The surface we are looking at belongs to a DUF1036 domain-containing protein from Paracoccus. Its strands present a patch of aromatic and aliphatic side chains, bordered by loops with accessible backbone and by two leucines on a helix. A nanobody covers this surface.

The target sequence: MLSGCVLAGWLVSGLPALAAFKLCNQSYDVLNIAIAQPGPEQAAADDFVTRGWWRVAPNQCATLVREPLKTRFLYVFATDVFGKEALSGAIPLCVGTRRFVIERQGDCLLRGFLDARFLEVDTTDQSDWTVFVSPRPS

The starting nanobody, numbered sequentially along its chain: QVQLQESGGGLVQAGGSLRLSCAGSGRTLKYAVIAWFRQAPGKEREFVSSITWSTGYTVYRDSVKGRFTIARDNAANAVYLQMNSLKPEDTAVYYCAALYYAGGQDYWGQGTQVTVSS

Predicted structure:
């Protein structure tokens, strides 16, 4: 009998992680996107990592997380090019005015960042998810 | 493309009050976070207070909570900082800033001097 499972760990690691979490812009505006994910295993109440900005033109998608999702909830924030909120929610986390990766949250303005209210996205424990931004509500 | 002008600074005795204003022209402040910073001689610039224009959400440095109040005025396109119970350690040049999400550029006023004598 054949010796090996051709599905050895290399095939598992070869699974495309290109688009585990995506945002597709179906609005009429160019969007600037920020995301937040829970930090590593040293979880504290405000232990999130925020990243931004992805610029996504109308009728385009951006891959926001490449690796298969390991948490049920992810967080997104989006504005148009003028700073008007296009996606937002209730979770205050830090963002930058330029490209950023912020590894600790809280005291955003004191640390040279801005407070942004992130929208919680429930992935229902799926390993990938896509958010669609429609033209109707901003 | 945002021009900010501070006013309302001056000399005041400890325990007194001042009201700073930050008026904007050009680009709308509607989508900005408006923040006050201050810098005393020989010290680094420090955050004082901010307001998110669209929501009215406010943040204060701990040392000014209960003494300072930030508010916006849509009609005047301005933000005010009411400073009560002033202390000599509040002496600084106060700067107003407009900060935009993903804007890449911060906008700053020229500053207004506040001097609190004992």
């Amino acid at each position: 009998m054949l010796s090996g499972c051709v599905l050895a760990g290399w095939l598992v690691s070869g699974l495309p992680a290109l688009a585990a979490f995506k945002l597709c812009n179906q609005s009429y505006d160019v969007l600037n996107i920020a995301i937040a994910q829970p930090g590593p295993e040293q979880a504290a109440a405000d232990d999130f990592v925020t990243r931004g900005w992805w610029r996504v033109a109308p009728n385009q998608c951006a891959t926001l997380v490449r690796e298969p999702l390991k948490t049920r909830f992810l967080y997104v924030f989006a504005t148009d090019v003028f700073g008007k909120e296009a996606l937002s929610g209730a979770i205050p986390l830090c963002v930058g005015t330029r490209r950023f990766v912020i590894e600790r949250q809280g005291d955003c303005l004191l640390r040279g960042f801005l407070d942004a209210r992130f929208l919680e996205v429930d992935t229902t424990d799926q390993s990938d998810w896509t958010v669609f931004v429609s033209p109707r509500p901003s | 493309q945002v021009q900010l002008q501070e006013s309302g600074g001056g000399l005041v005795q400890a325990g007194g009050s001042l009201r700073l204003s930050c008026a904007g022209s050009g680009r709308t402040l509607k989508y900005a976070v408006i923040a006050w910073f201050r810098q005393a001689p020989g010290k680094e610039r420090e955050f004082v207070s901010s307001i998110t224009w669209s929501t009215g959400y406010t943040v204060y440095r701990d040392s000014v909570k209960g003494r300072f109040t930030i508010a916006r005025d849509n009609a005047a396109n301005a933000v005010y900082l009411q400073m009560n119970s002033l202390k000599p350690e509040d002496t600084a040049v106060y700067y107003c800033a407009a900060l935009y999400y993903a804007g890449g550029q911060d906008y700053w006023g020229q500053g207004t001097q506040v001097t609190v004598s004992s």

Every structure and binding effect here is computed, and none is measured. Each variant carries replacements in the nanobody and is compared with the reference, the best design so far.

## Ser50→Val and Tyr100→Leu

We begin with two light contacts. Ser50 in CDR2 grazes target Leu109, and Tyr100 in CDR3 brushes target Phe82, Thr97 and Leu114. With both replaced, predicted affinity falls sharply. No reliable pose emerges, and we cannot say which replacement is responsible.

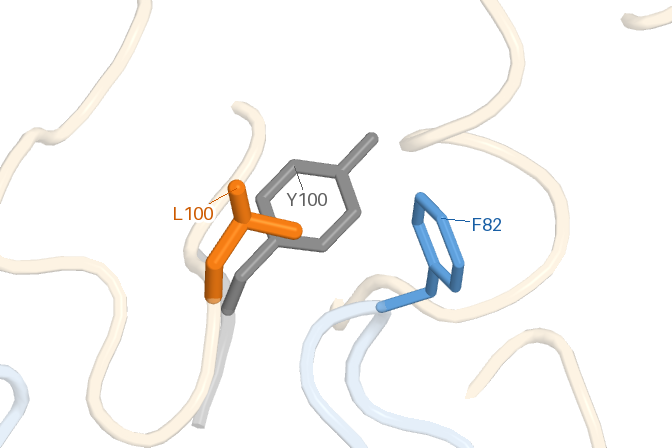
Tyr100→Leu beside target Phe82, with the old side chain gray, the new one orange and the target blue. Throughout, dashed lines are the polar contacts of just the one model drawn; the text counts only contacts that most of the models share.

## Ile34→Leu and Ala102→Pro

Ile34 in CDR1 has no lasting target contact, while Ala102 in CDR3 rests against target Asn32 and Trp53. Computed binding goes down, and the pose is uncertain. Proline may constrain the loop badly, though Leu34 could also contribute.

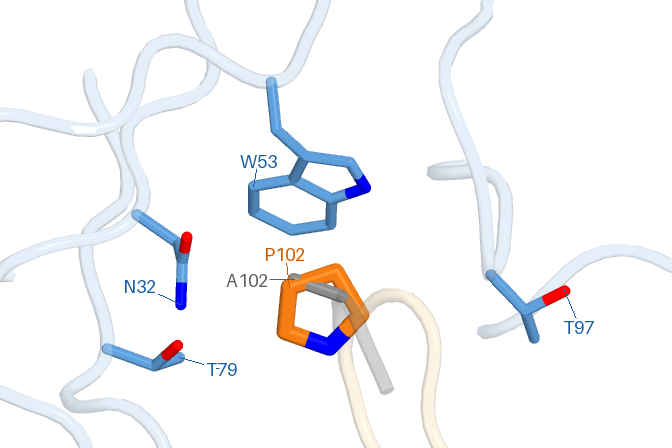
Ala102→Pro with target Asn32, Trp53, Thr79 and Thr97.

## Ala102→Val and Asp106→Gln

The same alanine now changes along with Asp106, a CDR3 residue that skims target Thr97. The pair is predicted to be tolerated, without displacing the reference. Val102 meets target Val81 instead, and Gln106 has no steady partner. Binder Tyr101 loses target Ala116, and binder Gly103 loses its hydrogen bond to target Thr97, suggesting that the loop shifts.

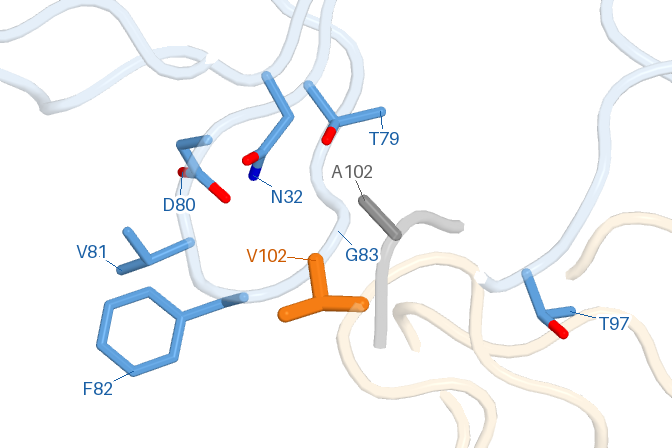
Ala102→Val among target residues including Asn32, Thr79 and Val81.

## Ala102→Leu

What about changing only this neighbor of target Asn32 and Trp53? Predicted affinity is lower, with no dependable pose. Leucine is probably too large for the space.

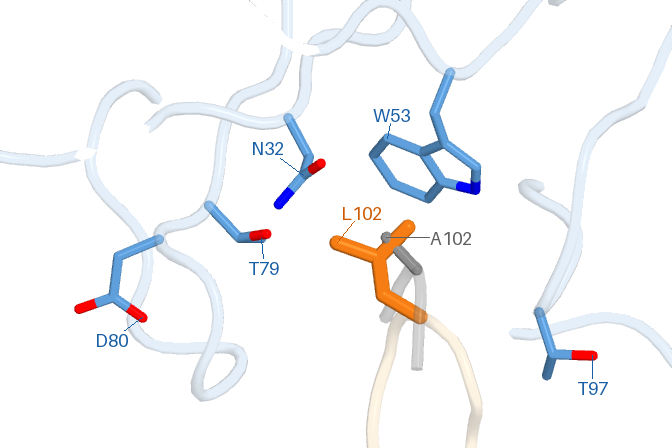
Ala102→Leu with target Asn32, Trp53, Thr79, Asp80 and Thr97.

## Asp106→Asn

Here the residue skimming target Thr97 gives up its charge but keeps its size. Predicted affinity is about unchanged, and the reference stays. Asn106 retains the light contact, although binder Tyr101 loses target Ala116. In this design, the charge seems to matter little.

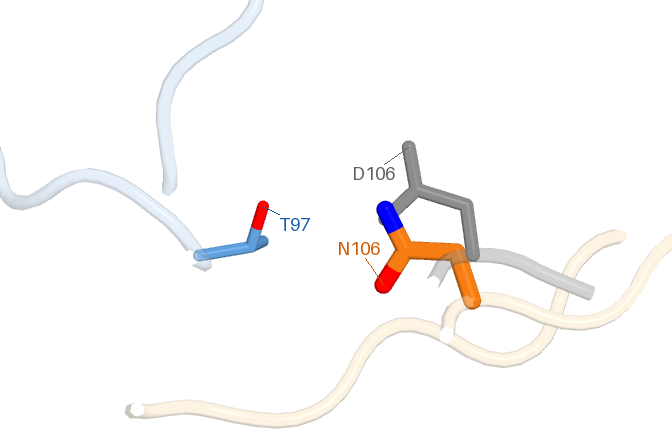
Asp106→Asn beside target Thr97.

## Thr55→Ala and Tyr101→Asp

Thr55 in CDR2 makes no regular contact. Tyr101 lies against target Trp53, Phe77, Thr79, Val95, Leu114 and Ala116, and hydrogen-bonds to the backbone of target Asp115. Computed binding goes down steeply, leaving no trustworthy pose. The likelier cause is a short, charged aspartate facing a largely hydrophobic pocket, though the two replacements are not separated.

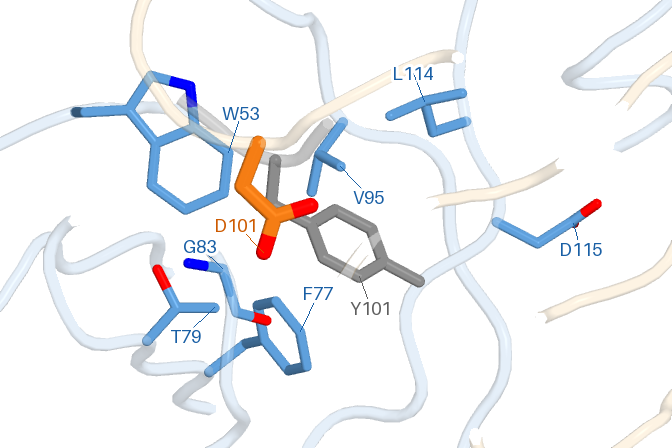
Tyr101→Asp, laid onto the earlier design's pose, among target residues including Trp53, Phe77 and Leu114.

## Gly103→Ala

Gly103 in CDR3 hydrogen-bonds to target Thr97, backbone to backbone. Add a methyl group, and predicted affinity rises sharply, making this the reference. The bond persists, binder Asp106 gains a salt bridge with target Arg98, and binder Val59 reaches target Leu109, while Tyr101 loses target Ala116. Alanine allows fewer backbone conformations than glycine, so it may hold the loop nearer its bound shape.

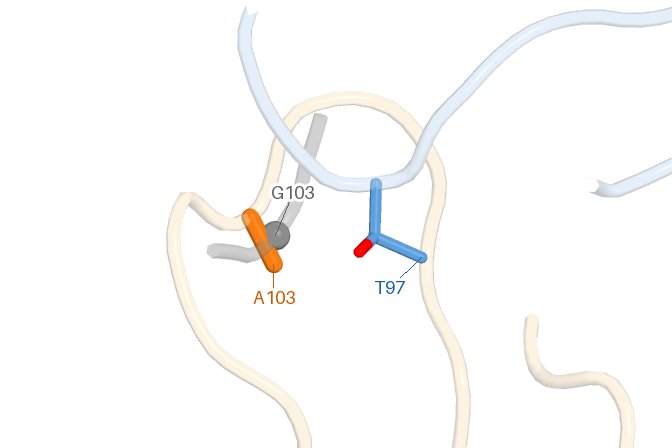
Gly103→Ala beside target Thr97.

## Arg27→Pro

In our new reference, Arg27 of CDR1 hydrogen-bonds to the backbone of target Val81 and Phe82. Proline is predicted to be damaging. It makes no lasting contact, and binder Val33, Val59 and Asp106 lose interactions too, although Tyr57 and Tyr101 pick up target Arg117 and Ala116, respectively. Removing the arginine may let the nanobody shift.

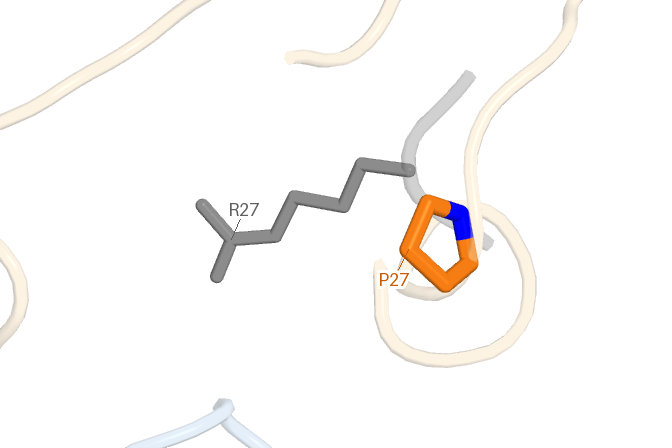
Arg27→Pro, with the old binder laid onto the new pose and no target residue near enough to draw.

## Tyr100→Pro

Back in CDR3, Tyr100 only brushes target Phe82, Thr97 and Leu114. Predicted affinity is much lower with proline, and no clear pose forms. Proline restricts the backbone and lacks an amide hydrogen, which could misplace the neighboring Tyr101.

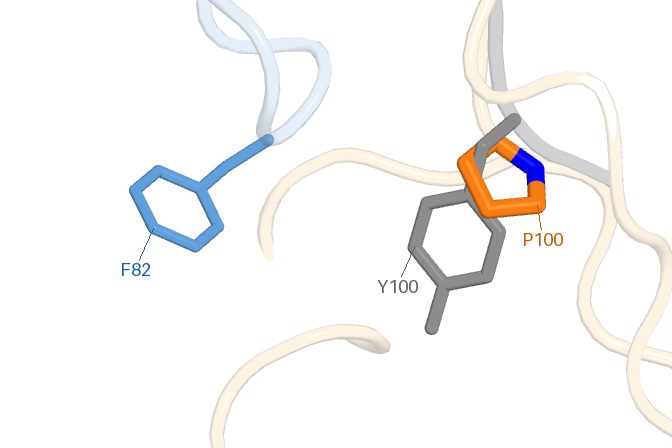
Tyr100→Pro beside target Phe82.

## Tyr31→Leu

Tyr31 in CDR1 lies along the target loop at Phe82, Gly83 and Lys84. Computed binding goes down a long way. Leucine touches the same residues, so the contacts alone do not explain it. Perhaps a flat ring covers this loop better than a branched chain.

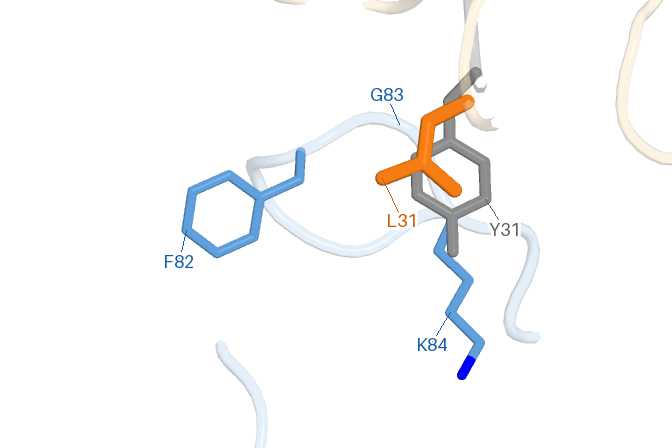
Tyr31→Leu against target Phe82, Gly83 and Lys84.

## Tyr100→Leu and Asp106→Leu

Tyr100 has its glancing contacts, while Asp106 now hydrogen-bonds to target Thr97 and pairs with target Arg98. The two leucines are predicted to be severely damaging. Leu100 keeps the light contacts, and Leu106 leans on Thr97 without either polar interaction. Losing those is a plausible cost, but Leu100 also appeared in our first variant and may share the blame.

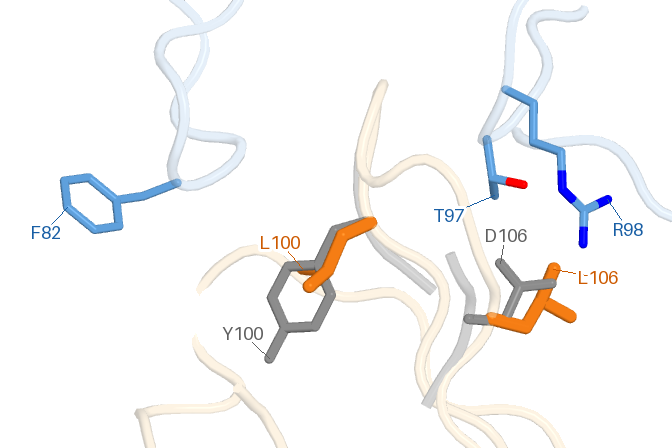
Asp106→Leu and Tyr100→Leu with target Phe82, Thr97 and Arg98.

## Tyr31→Phe and Ala102→Leu

Tyr31, on the target's Phe82 loop, loses its hydroxyl, and Ala102, against target Asn32 and Trp53, grows. Predicted affinity falls steeply, and the pose is unresolved. Leu102 was already unfavorable alone, so we cannot conclude that the hydroxyl matters.

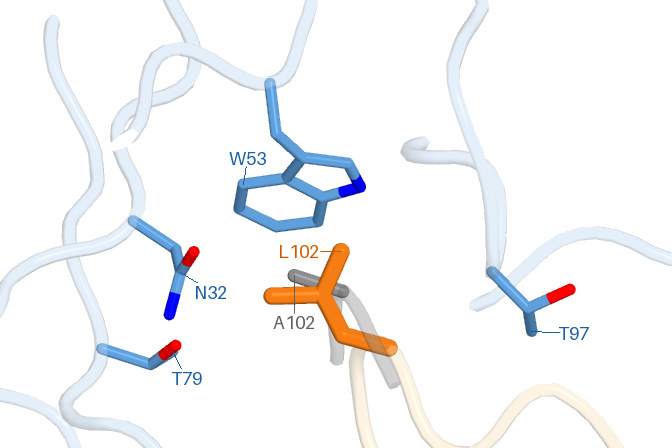
Ala102→Leu with target Asn32, Trp53, Thr79 and Thr97.

## Tyr101→Asn and Asp106→Val

This variant replaces the ring in the target's hydrophobic pocket and the carboxylate engaging target Thr97 and Arg98. Predicted affinity is far lower, without a reliable pose. Both may contribute, since asparagine offers little nonpolar surface and valine cannot form a salt bridge.

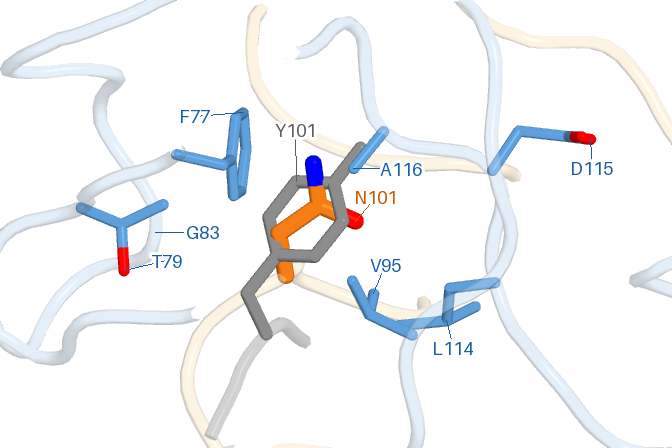
Tyr101→Asn among target residues including Phe77, Val95 and Leu114.

## Val59→Tyr and Tyr100→Ile

Val59 in CDR2 sits against target Leu109, and Tyr100 grazes target Phe82, Thr97 and Leu114. Computed binding goes up, and both replacements enter the reference. Tyr59 stays on Leu109, while Ile100 adds a faint contact with target Gly83. The ring may cover the helix better, or isoleucine may steady CDR3, but this variant cannot divide the credit.

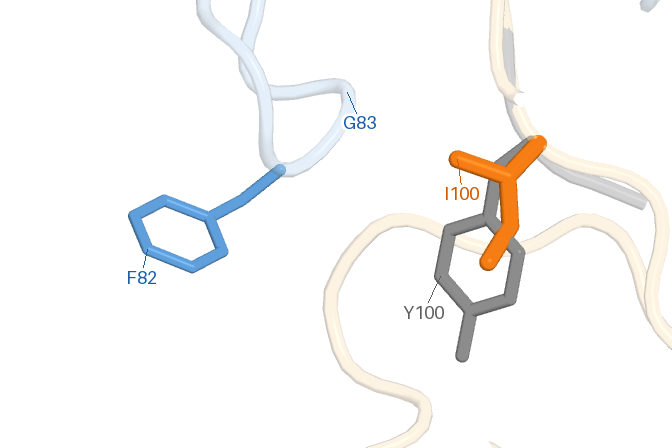
Tyr100→Ile beside target Phe82 and Gly83.

## Leu99→Met

Leu99 in CDR3 rests on target Leu114. Methionine is predicted to be tolerated, with no clear gain, so the reference keeps leucine. Met99 touches the same residue, apparently doing the same hydrophobic job.

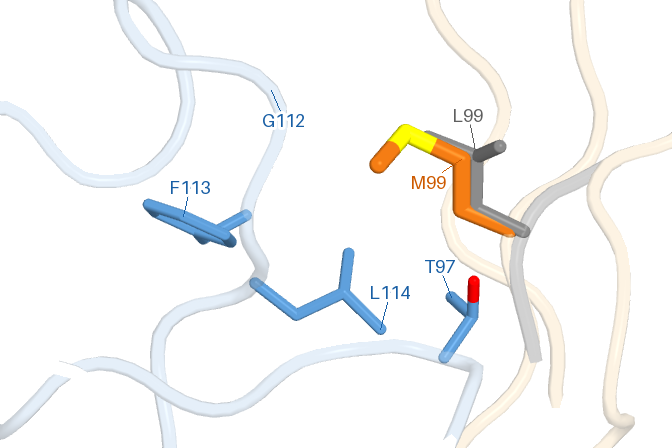
Leu99→Met with target Thr97, Gly112, Phe113 and Leu114.

## Leu29→Phe and Leu99→Met

That replacement beside target Leu114 returns, joined by one at Leu29, a CDR1 residue with no steady target contact. The pair is predicted to be advantageous and becomes the reference. Met99 now also reaches target Thr97, while Phe29 has no regular partner. Since methionine alone was neutral, Phe29 seems to help, alone or with Met99, perhaps by shaping the loops from within.

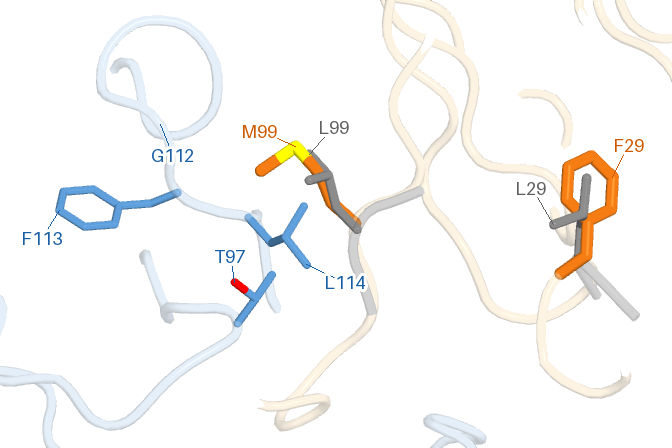
Leu99→Met and Leu29→Phe with target Thr97, Gly112, Phe113 and Leu114.

## Tyr101→Val

Now the tyrosine in the target's pocket becomes a smaller, nonpolar residue. Predicted affinity falls heavily. Valine keeps target Trp53, Thr79, Val95 and Leu114 but loses Phe77, Ala116 and the bond to Asp115. Binder Met99 also loses target Thr97. Hydrophobicity alone seems insufficient without tyrosine's reach or hydrogen bond.

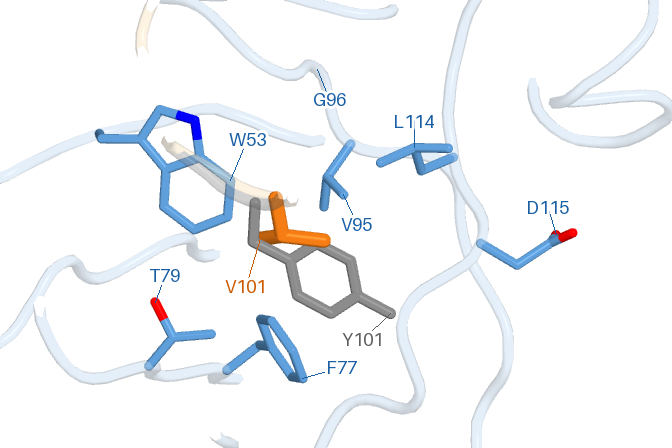
Tyr101→Val among target residues including Trp53, Phe77, Val95 and Asp115.

## Ile34→Val and Ile100→Tyr

Ile34 has no lasting target contact, and Ile100, which returns to tyrosine, brushes target Phe82, Gly83, Thr97 and Leu114. Computed binding goes down sharply. Tyr100 grazes only Thr97 and Leu114, binder Arg27 comes off Phe82, and Asp106 loses its salt bridge. Either replacement could be disturbing how the loops sit.

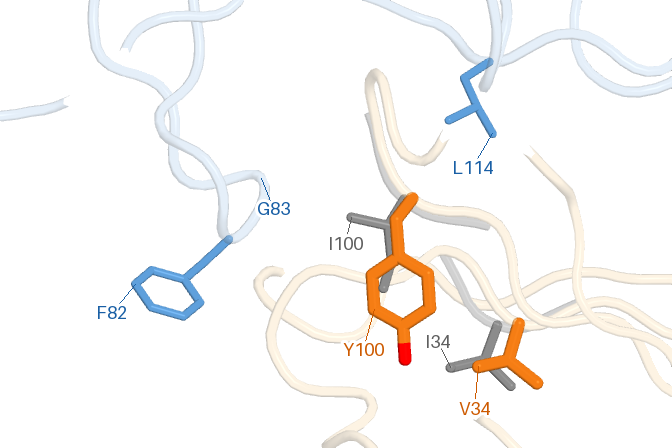
Ile100→Tyr and Ile34→Val with target Phe82, Gly83 and Leu114.

## What this target wants

The best design carries Leu29→Phe, Val59→Tyr, Leu99→Met, Tyr100→Ile and Gly103→Ala. Its predicted affinity is far higher than at the start, and its interface is modelled with confidence.

Its sequence: QVQLQESGGGLVQAGGSLRLSCAGSGRTFKYAVIAWFRQAPGKEREFVSSITWSTGYTYYRDSVKGRFTIARDNAANAVYLQMNSLKPEDTAVYYCAAMIYAAGQDYWGQGTQVTVSS

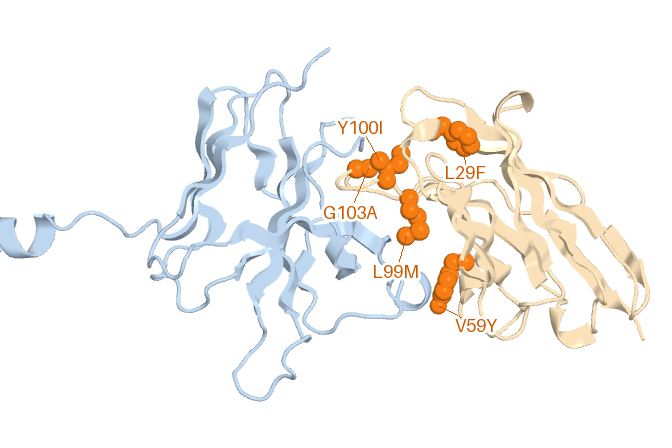
The final complex, with the target pale blue, the binder pale orange and side chains that differ from the start as orange spheres.

The predictions favor an interface centered on binder Tyr101, filling the hydrophobic pocket and bonding to the backbone of target Asp115. They favor a small residue at 102, then Ala103 and Gly104 pairing their backbone with target Thr97. With Ala103 present, an aspartate at 106 can engage target Arg98.

Around that center, they favor tyrosine at 31 and arginine at 27 against the target's Phe82 loop. Nonpolar Val33 and Met99 cover target Leu114, and aromatic Phe47 and Tyr59 cover target Leu109 and Leu110. Binder Phe29 and Ile100 appear worth keeping despite little direct contact.

The predictions argue against proline at binder positions 27 and 100, leucine at 31 or 102, and small side chains at 101, whether polar or not.